# Minibinder variants against the acid stress chaperone HdeB

The target was the acid stress chaperone HdeB from unclassified Alphaproteobacteria.

Target sequence: MLWRRMILGALATPLMTVGSAFAQIVDMRTVTCNDFIGFKRESAFAIIMWLDAYYQDEDDPPIIDFEKIRKKAARLTVYCNQNPTHSLTTGAERIMAGK

Starting binder sequence: DEEHKRAVEEILAQAQGLVEEAKKNGPTHGLILVYGVLFFYAIELLQQAEALQSPEKPETVKYVMDALQDMYLDFRKLVAAWKRQ

Computed backbone of the complex, before any changes:
């Protein structure tokens, strides 16, 4: 019962709001670093995972590395705080593709 | 522990529905991002299971980790399919 509320009931309101925004607008190339900093944690994480997968080589083993993902997320956040007017994809090329 | 497994199973079911939709209609930006949000919630469940559970019950953590691994593989496929469009 509580877990259903955590996933569906308790999170439904923010998830519905986030889902609507994602469904209407999302072209990743139009997202700025300032936009990214303003996203809720779950949305920001989804974007980080997408960018990580986008720049992955297909030769990389498909093993999830939580520590590596956390470090990339932190570095991208630092970049975006320092460069709020840059496109998110510019930061992603520096943080996600180069490493 | 059983509540964590049921929560993971619900997340997996929703994620699988997104995979099936993407196979029929092609992945969209929104579909991939919703999948990523489901993935975030599954990670939070793993962290809760690790924080609340003793190391004596590694089966629950392994079950959630295996589910996350499966979701990650499907997520990579969704992104790869999106790139080919």
């Amino acid at each position: 019962m509580l877990w259903r509320r955590m996933i569906l009931g308790a999170l439904a309101t923010p998830l519905m709001t986030v889902g609507s925004a994602f469904a209407q607008i999302v072209d990743m190339r139009t997202v700025t670093c300032n936009d990214f900093i303003g996203f809720k944690r779950e949305s920001a994480f989804a974007i980080i995972m997408w960018l990580d997968a986008y720049y992955q080589d297909e030769d990389d083993p498909p093993i999830i590395d939580f520590e590596k993902i956390r470090k990339k997320a932190a570095r991208l956040t630092v970049y975006c705080n320092q460069n709020p007017t840059h496109s998110l994809t510019t930061g992603a090329e520096r943080i996600m593709a180069g490493k | 522990d059983e509540e964590h497994k049921r929560a993971v199973e619900e997340i997996l079911a929703q994620a699988q529905g997104l995979v099936e939709e993407a196979k029929k209609n092609g992945p969209t930006h929104g579909l991939i991002l919703v999948y990523g949000v489901l993935f975030f919630y599954a990670i939070e469940l793993l962290q809760q299971a690790e924080a609340l559970q003793s190391p004596e019950k590694p089966e629950t953590v392994k079950y959630v980790m295996d589910a996350l691994q499966d979701m990650y593989l499907d997520f990579r496929k969704l992104v790869a399919a999106w790139k080919r469009q």

All structures and binding outcomes described here were computed, and none was measured.

## The Phe45 and Phe66 patch and the binder's ends

The first candidate carried Ile43Tyr in binder helix 2, where the isoleucine had rested against target Phe45 and Phe66. It was predicted to bind better than the starting design and became the parent, the design on which further replacements were made. The tyrosine met the same phenylalanines, and binder Arg76 gained contact with target Pro62. A broad ring probably suited this aromatic patch better than a short, branched side chain.

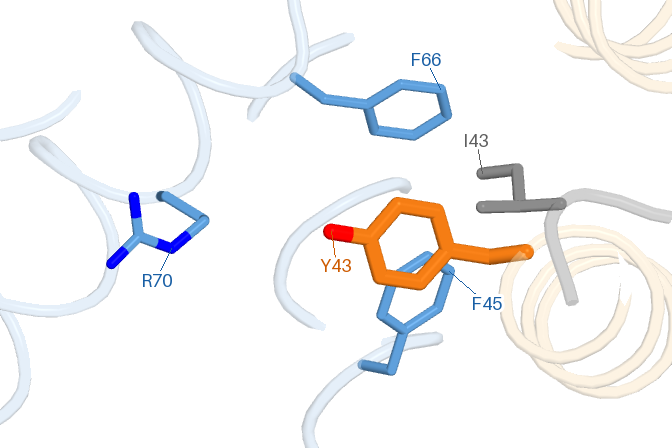
Ile43Tyr beside target Phe45, Phe66 and Arg70, with the old side chain in gray, the new one in orange and target residues in blue. Only one of the repeated predictions is pictured each time, with dashes for its possible hydrogen bonds; the text goes by what most predictions agree on, which may be fewer bonds.

Arg6Asn changed a helix 1 residue that had no consistent contact with the target. Predicted binding was unchanged, and the parent was kept. The asparagine found no lasting partner either, which suggested that neither length nor positive charge mattered much here.

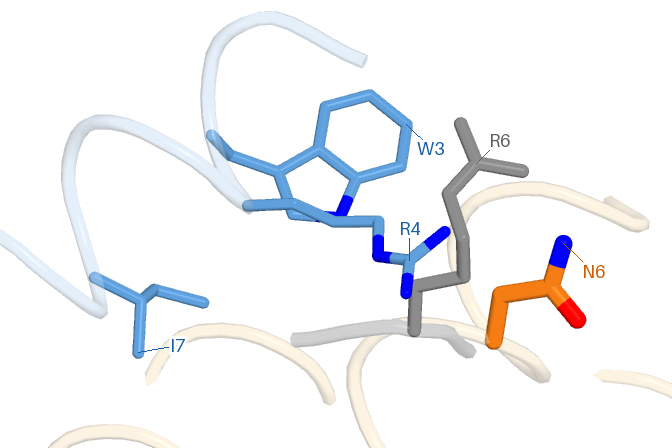
Arg6Asn, shown with target Trp3, Arg4 and Ile7.

Near the end of helix 3, Trp82Gln removed an indole that had lain against target Arg29, Trp50 and Tyr54. The replacement was predicted to be neutral and was not retained. Glutamine only grazed target Trp50 and Tyr54. Elsewhere, binder His29 gained a hydrogen bond to the backbone of target Met28, while binder Leu33 and Val37 reached target Ala46 and Phe22, respectively. Either these gains offset the loss or the indole had contributed little.

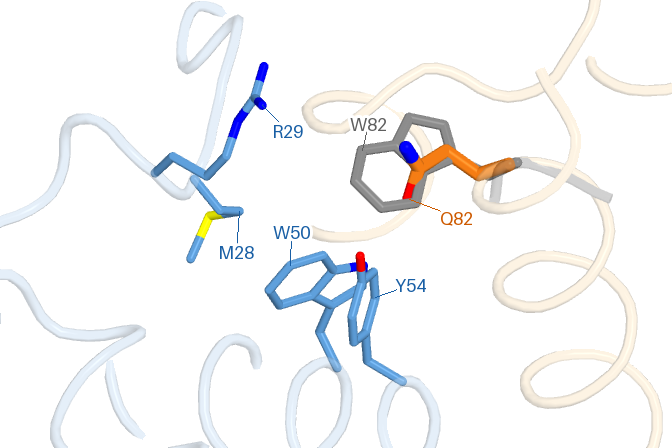
Trp82Gln near target Met28, Arg29, Trp50 and Tyr54.

Trp82Leu put an aliphatic side chain in place of the same tryptophan, next to target Arg29, Trp50 and Tyr54. This candidate was predicted to bind about as well as the parent, which stayed in place. Leucine made no persistent contact with the target, although binder Val37 again reached target Phe22. Together, the two replacements suggested that an aromatic ring at position 82 was dispensable.

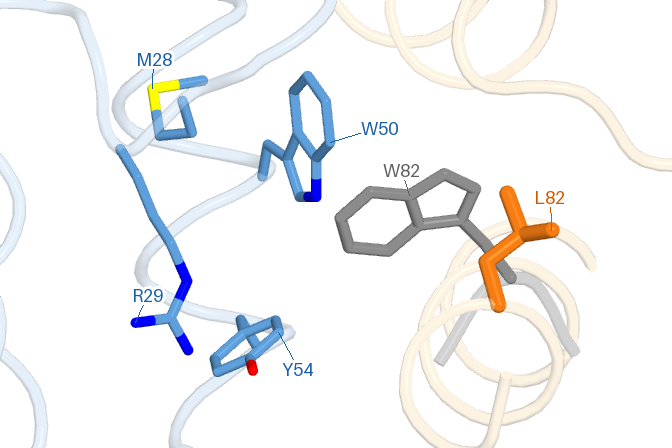
Trp82Leu near target Met28, Arg29, Trp50 and Tyr54.

## The central face around Phe45 and Met49

Phe39Leu + Tyr72Ile exchanged two binder rings for smaller aliphatic groups. In helix 2, Phe39 had touched target Phe45, Met49 and Ile64. In helix 3, Tyr72 had covered target Met49, Pro62, Ile63 and Ile64 and formed hydrogen bonds to Asp52 and Gln56. The pair left predicted binding unchanged and was set aside.

Leu39 kept only target Met49, while Ile72 met target Met49, Ile64 and Phe66. Binder Gln69 lost its hydrogen bond to the target Ile64 backbone, and binder Arg76 lost contact with target Pro62. The contacts did not explain why these losses were tolerated, and opposing effects of the two replacements could not be excluded.

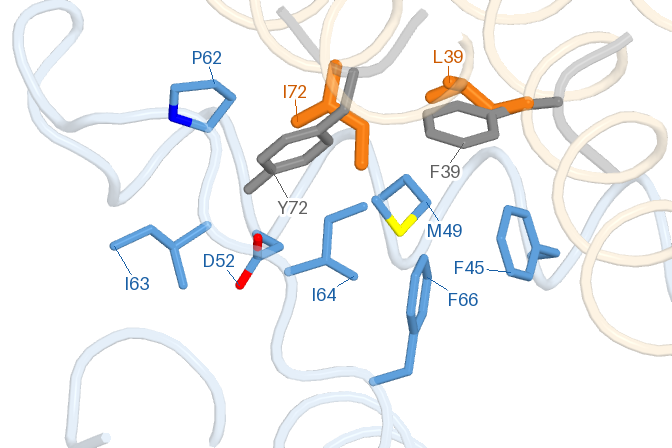
Phe39Leu + Tyr72Ile among target Phe45, Met49, Asp52, Pro62, Ile64 and Phe66.

Phe39Met altered only the ring that had sat against target Phe45, Met49 and Ile64. The result was a better predicted binder, and it became the parent. Methionine merely brushed those same residues, while binder Val37 gained target Phe22 and binder Arg76 lost target Pro62. Direct contacts offered no clear explanation, though a slimmer, flexible side chain may have let the surrounding surfaces settle together.

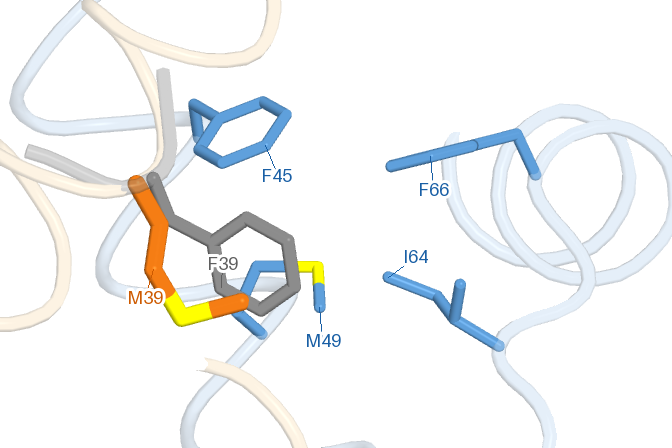
Phe39Met with target Phe45, Met49, Ile64 and Phe66.

In helix 3, Phe75Trp enlarged a ring that had contacted target Met49, Trp50 and Ala53. Predicted binding stayed about the same, so the phenylalanine remained. Tryptophan kept those neighbours and added a hydrogen bond to the target Met49 backbone. Binder Met39 and Arg76 gained packing against target Met49 and Ala53, respectively, but binder Val34 lost target Phe22. The new bond may only have repaid the cost of taking the indole NH out of water.

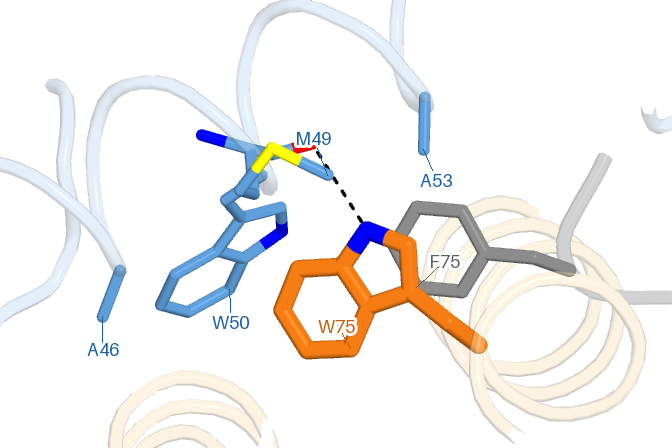
Phe75Trp beside target Ala46, Met49, Trp50 and Ala53.

Phe40Tyr added a hydroxyl to the helix 2 ring lying along target Arg41, Glu42 and Phe45. It was predicted to be neutral and was not carried forward. Tyrosine occupied the same surface. Binder Arg76 regained target Pro62, while the salt bridge from binder Glu44 to target Arg41 disappeared. The ring common to both residues appeared to supply the useful packing.

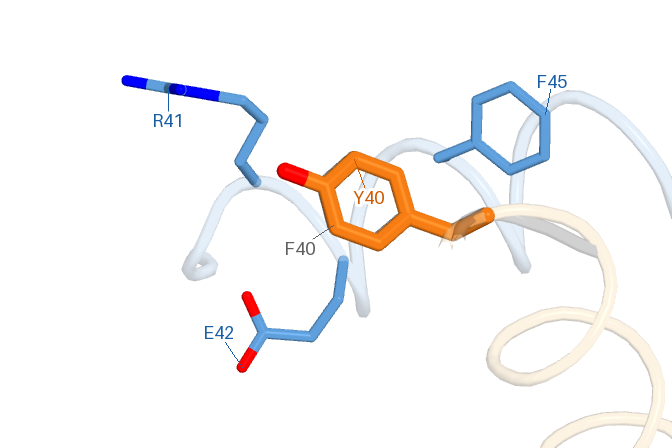
Phe40Tyr with target Arg41, Glu42 and Phe45, the old binder superimposed on the new pose.

Tyr43Phe removed the hydroxyl from a residue that, in this parent, touched target Phe45 and Phe66 and formed a hydrogen bond to target Arg70. The candidate was an equally good predicted binder, and the parent kept its tyrosine. Phenylalanine preserved the aromatic contacts without the hydrogen bond, supporting the inference that the earlier gain over isoleucine came from the ring.

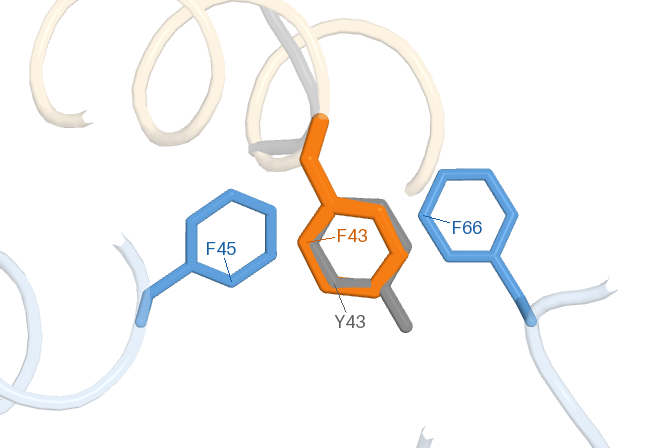
Tyr43Phe with target Phe45 and Phe66, the old binder superimposed on the new pose.

## The surface around Ala46 and the Ile64 loop

Leu33Asp + Glu44Tyr + Trp82Phe changed three separate sites. Binder Leu33 had nestled among target Phe22, Ile25, Ile47 and Trp50, binder Glu44 had formed a salt bridge with target Arg41, and binder Trp82 had touched target Trp50 and Tyr54. Predicted binding was greatly reduced, and the candidate was dropped. It could not be placed reliably on the target, so its contacts were unknown. A charge in the hydrophobic pocket at position 33 was a plausible cause, but none of these replacements was tested alone.

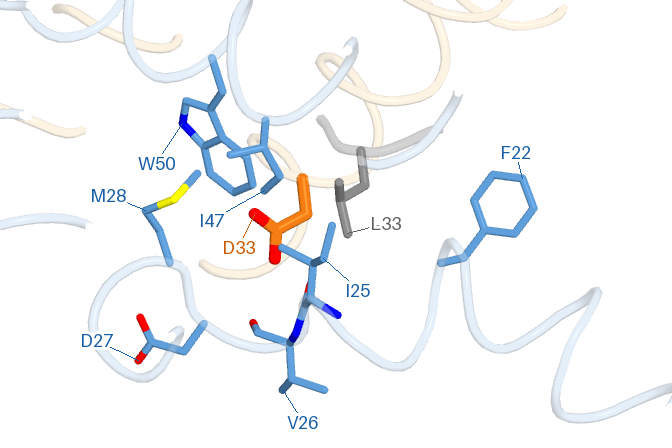
Leu33Asp among target Phe22, Ile25, Ile47 and Trp50, the variant overlaid on the parent's pose.

Gly36Trp placed the largest side chain at a helix 2 position where glycine had made only glancing contact with target Phe45 and Ala46. This candidate was predicted to bind far more weakly and was discarded. No dependable bound arrangement emerged. Having no side chain, glycine probably allowed the binder and target helices to approach closely, leaving no room for an indole.

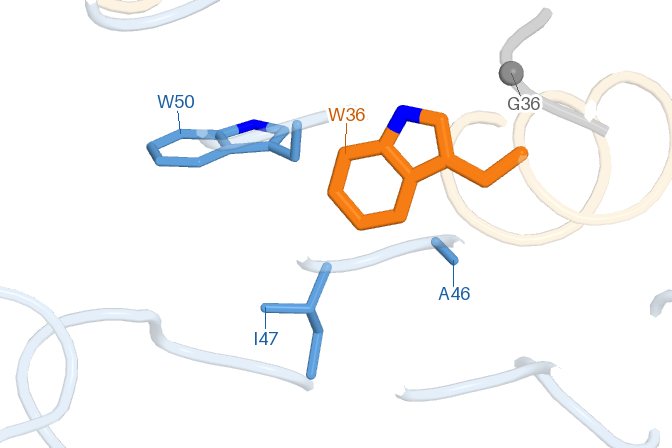
Gly36Trp with target Ala46, Ile47 and Trp50.

Gly36Met + Gln69Val + Tyr72Leu changed that glycine, beside target Phe45 and Ala46, along with two helix 3 residues. Binder Gln69 had touched target Ile63 and Ile64 and formed hydrogen bonds to the backbone of Pro62 and Ile64. Binder Tyr72 had contacted target Met49, Pro62 and Ile64, with hydrogen bonds to Asp52 and Gln56. The combination was a far poorer predicted binder and was not kept.

The binder shifted, with Met36 against target Ala46, Val69 against target Phe66, and Leu72 against target Met49, Ile64 and Phe66. Binder Leu73 reached target Ile64, and binder Arg76 bonded to target Asp52 and the Ile63 backbone. However, binder His29 and Leu33 both lost target Trp50. Bulk at position 36 may have pushed helix 2 away, as suspected for tryptophan, although the missing hydrogen bonds could also have contributed.

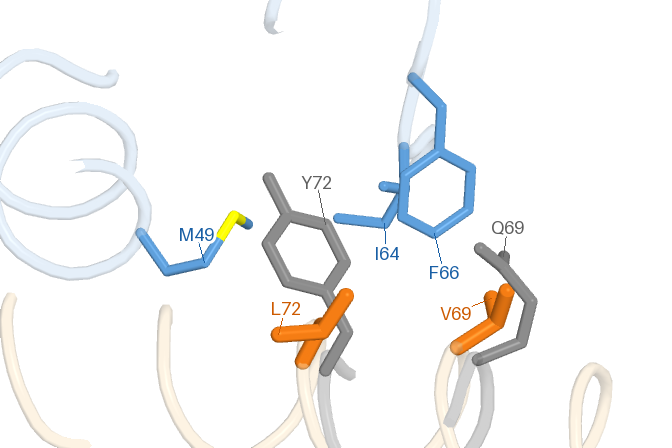
Gln69Val + Tyr72Leu with target Met49, Ile64 and Phe66, the old binder superimposed on the new pose.

Val37Tyr + Leu68Trp + Tyr72Phe enlarged two side chains and removed a hydroxyl. Binder Val37 had touched target Phe22 and Glu42, and binder Leu68 had touched target Phe66. Binder Tyr72 had lain against target Met49, Pro62 and Ile64 while bonding to Asp52 and Gln56. The set was predicted to be deleterious, and the parent stood.

Tyr37 spread over target Val18, Phe22, Glu42 and Ala46 and formed a hydrogen bond to Ser43, while Trp68 reached target Phe45, Met49, Ile64 and Phe66. Phe72 kept only target Met49 and Ile64, and binder Gln69 lost its bond to the target Ile64 backbone. Crowding or lost polar interactions may have outweighed the wider packing, but no single replacement could be blamed.

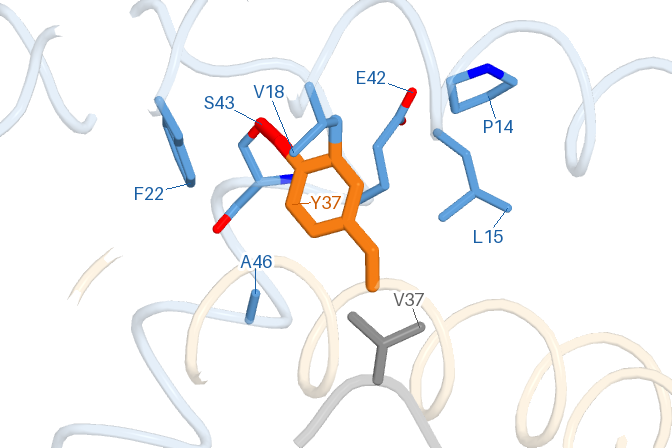
Val37Tyr among target Val18, Phe22, Glu42, Ser43 and Ala46.

## The Trp50 region and the target's N-terminal helix

His29Leu + Val34Asp altered the early part of helix 2. Binder His29 had touched target Val26, Asp27 and Trp50, with hydrogen bonds to Asp27 and the Val26 backbone, and binder Val34 had touched target Phe22. Predicted binding was improved, and both replacements passed into the parent.

Leu29 lay against target Asp27, Met28 and Trp50, whereas Asp34 had no regular partner. Binder Leu33 traded target Ile25 for Met28 and Ala46, and binder Val79 lost target Tyr54. Hydrophobic packing around target Met28 may have been worth more than the histidine's hydrogen bonds, though the two replacements were never separated.

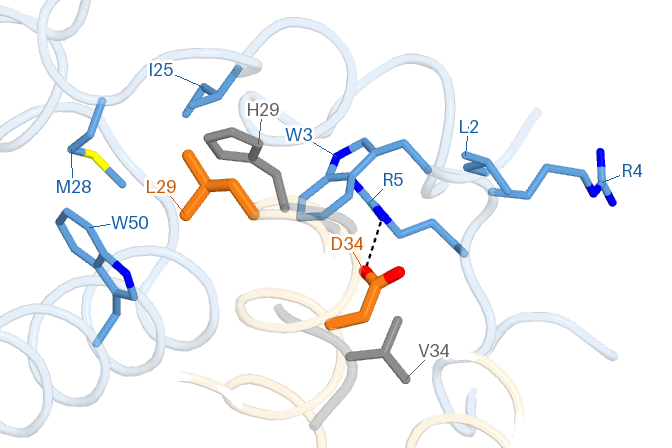
His29Leu + Val34Asp with target residues including Trp3, Ile25, Met28 and Trp50.

Asp34Trp + Ala80His + Lys83Phe introduced three rings. Binder Asp34 had lacked a stable contact, binder Ala80 had touched target Glu58, and binder Lys83 had rested on target Tyr54 and bonded to its backbone. The candidate was predicted to bind worse and was not adopted.

In a shifted pose, Trp34 met target Leu15 and Phe83 met target Trp50 and Tyr54. His80 touched target Asp57 and Glu58 and formed hydrogen bonds to the backbone of Ala53 and Gln56. Binder Ile32 and Trp82 lost target Trp50 and Tyr54, respectively. The added bulk may have bought peripheral contacts at the expense of the existing fit.

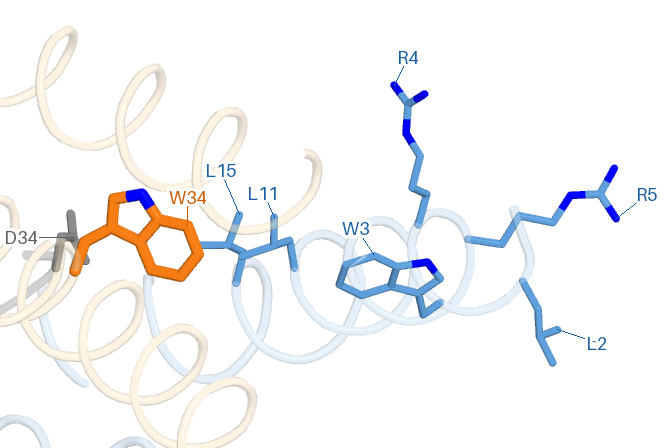
Asp34Trp with target residues including Trp3, Leu11 and Leu15.

Ala7Trp + Leu73Val + Phe75Leu enlarged a helix 1 residue and trimmed two in helix 3. Binder Ala7 had made no sustained contact, binder Leu73 had touched target Pro62, and binder Phe75 had touched target Met49, Trp50 and Ala53. This candidate was predicted to bind more tightly, and all three replacements were kept.

Trp7 reached target Leu8, Leu11 and Ala12, Val73 retained target Pro62, and Leu75 retained target Met49 and Ala53. Binder Leu29, Leu46 and Arg76 gained target Ile25, Phe66 and Pro62, respectively, while binder Val79 and Ala80 lost target Trp50 and Glu58. The new hydrophobic patch on helix 1 was a plausible source of the gain, but the smaller helix 3 residues may also have eased the fit.

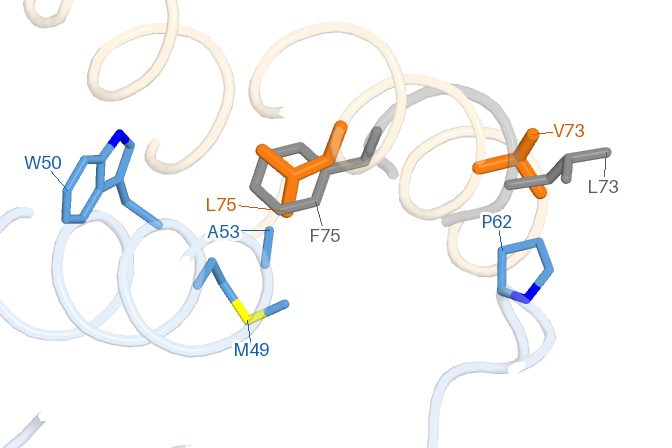
Leu73Val + Phe75Leu beside target Met49, Trp50, Ala53 and Pro62.

## The whole interface

The best design overall carried Ala7Trp + His29Leu + Val34Asp + Phe39Met + Ile43Tyr + Leu73Val + Phe75Leu. It was predicted to bind far better than the starting design, with a confidently modelled interface.

Final binder sequence: DEEHKRWVEEILAQAQGLVEEAKKNGPTLGLILDYGVLMFYAYELLQQAEALQSPEKPETVKYVMDALQDMYVDLRKLVAAWKRQ

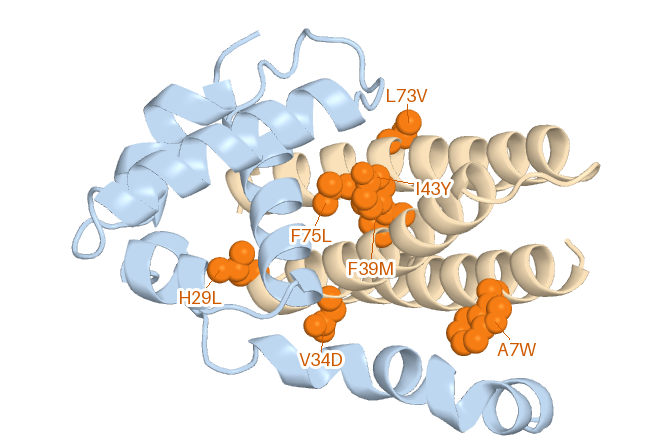
The final complex, with the target in pale blue, the binder in pale orange and side chains that differ from the start as orange spheres.

The predictions favored a mostly hydrophobic binder face with carefully sized side chains. On helix 2, this meant tyrosine or phenylalanine at position 43 against target Phe45 and Phe66, flexible methionine at 39 beside target Met49, and glycine at 36 near target Ala46. Leucines at 29 and 33 covered target Met28 and Trp50, and either phenylalanine or tyrosine served at 40. Tryptophan at 7, facing target Leu8 and Leu11, was favored as a set with modest aliphatic residues at 73 and 75.

On helix 3, binder Gln69, Tyr72 and Arg76 supplied hydrogen bonds to target Asp52 and the loop from Gln56 to Ile64, although one candidate lost some of these without a predicted penalty. Binder positions 6 and 82 tolerated the single replacements tried, and extra hydrogen-bonding groups at 40, 43 and 75 brought no predicted benefit. The predictions argued most clearly against bulk at position 36. Less certainly, because the evidence came from combined replacements, they also argued against a charge at 33 and against adding several large rings at once.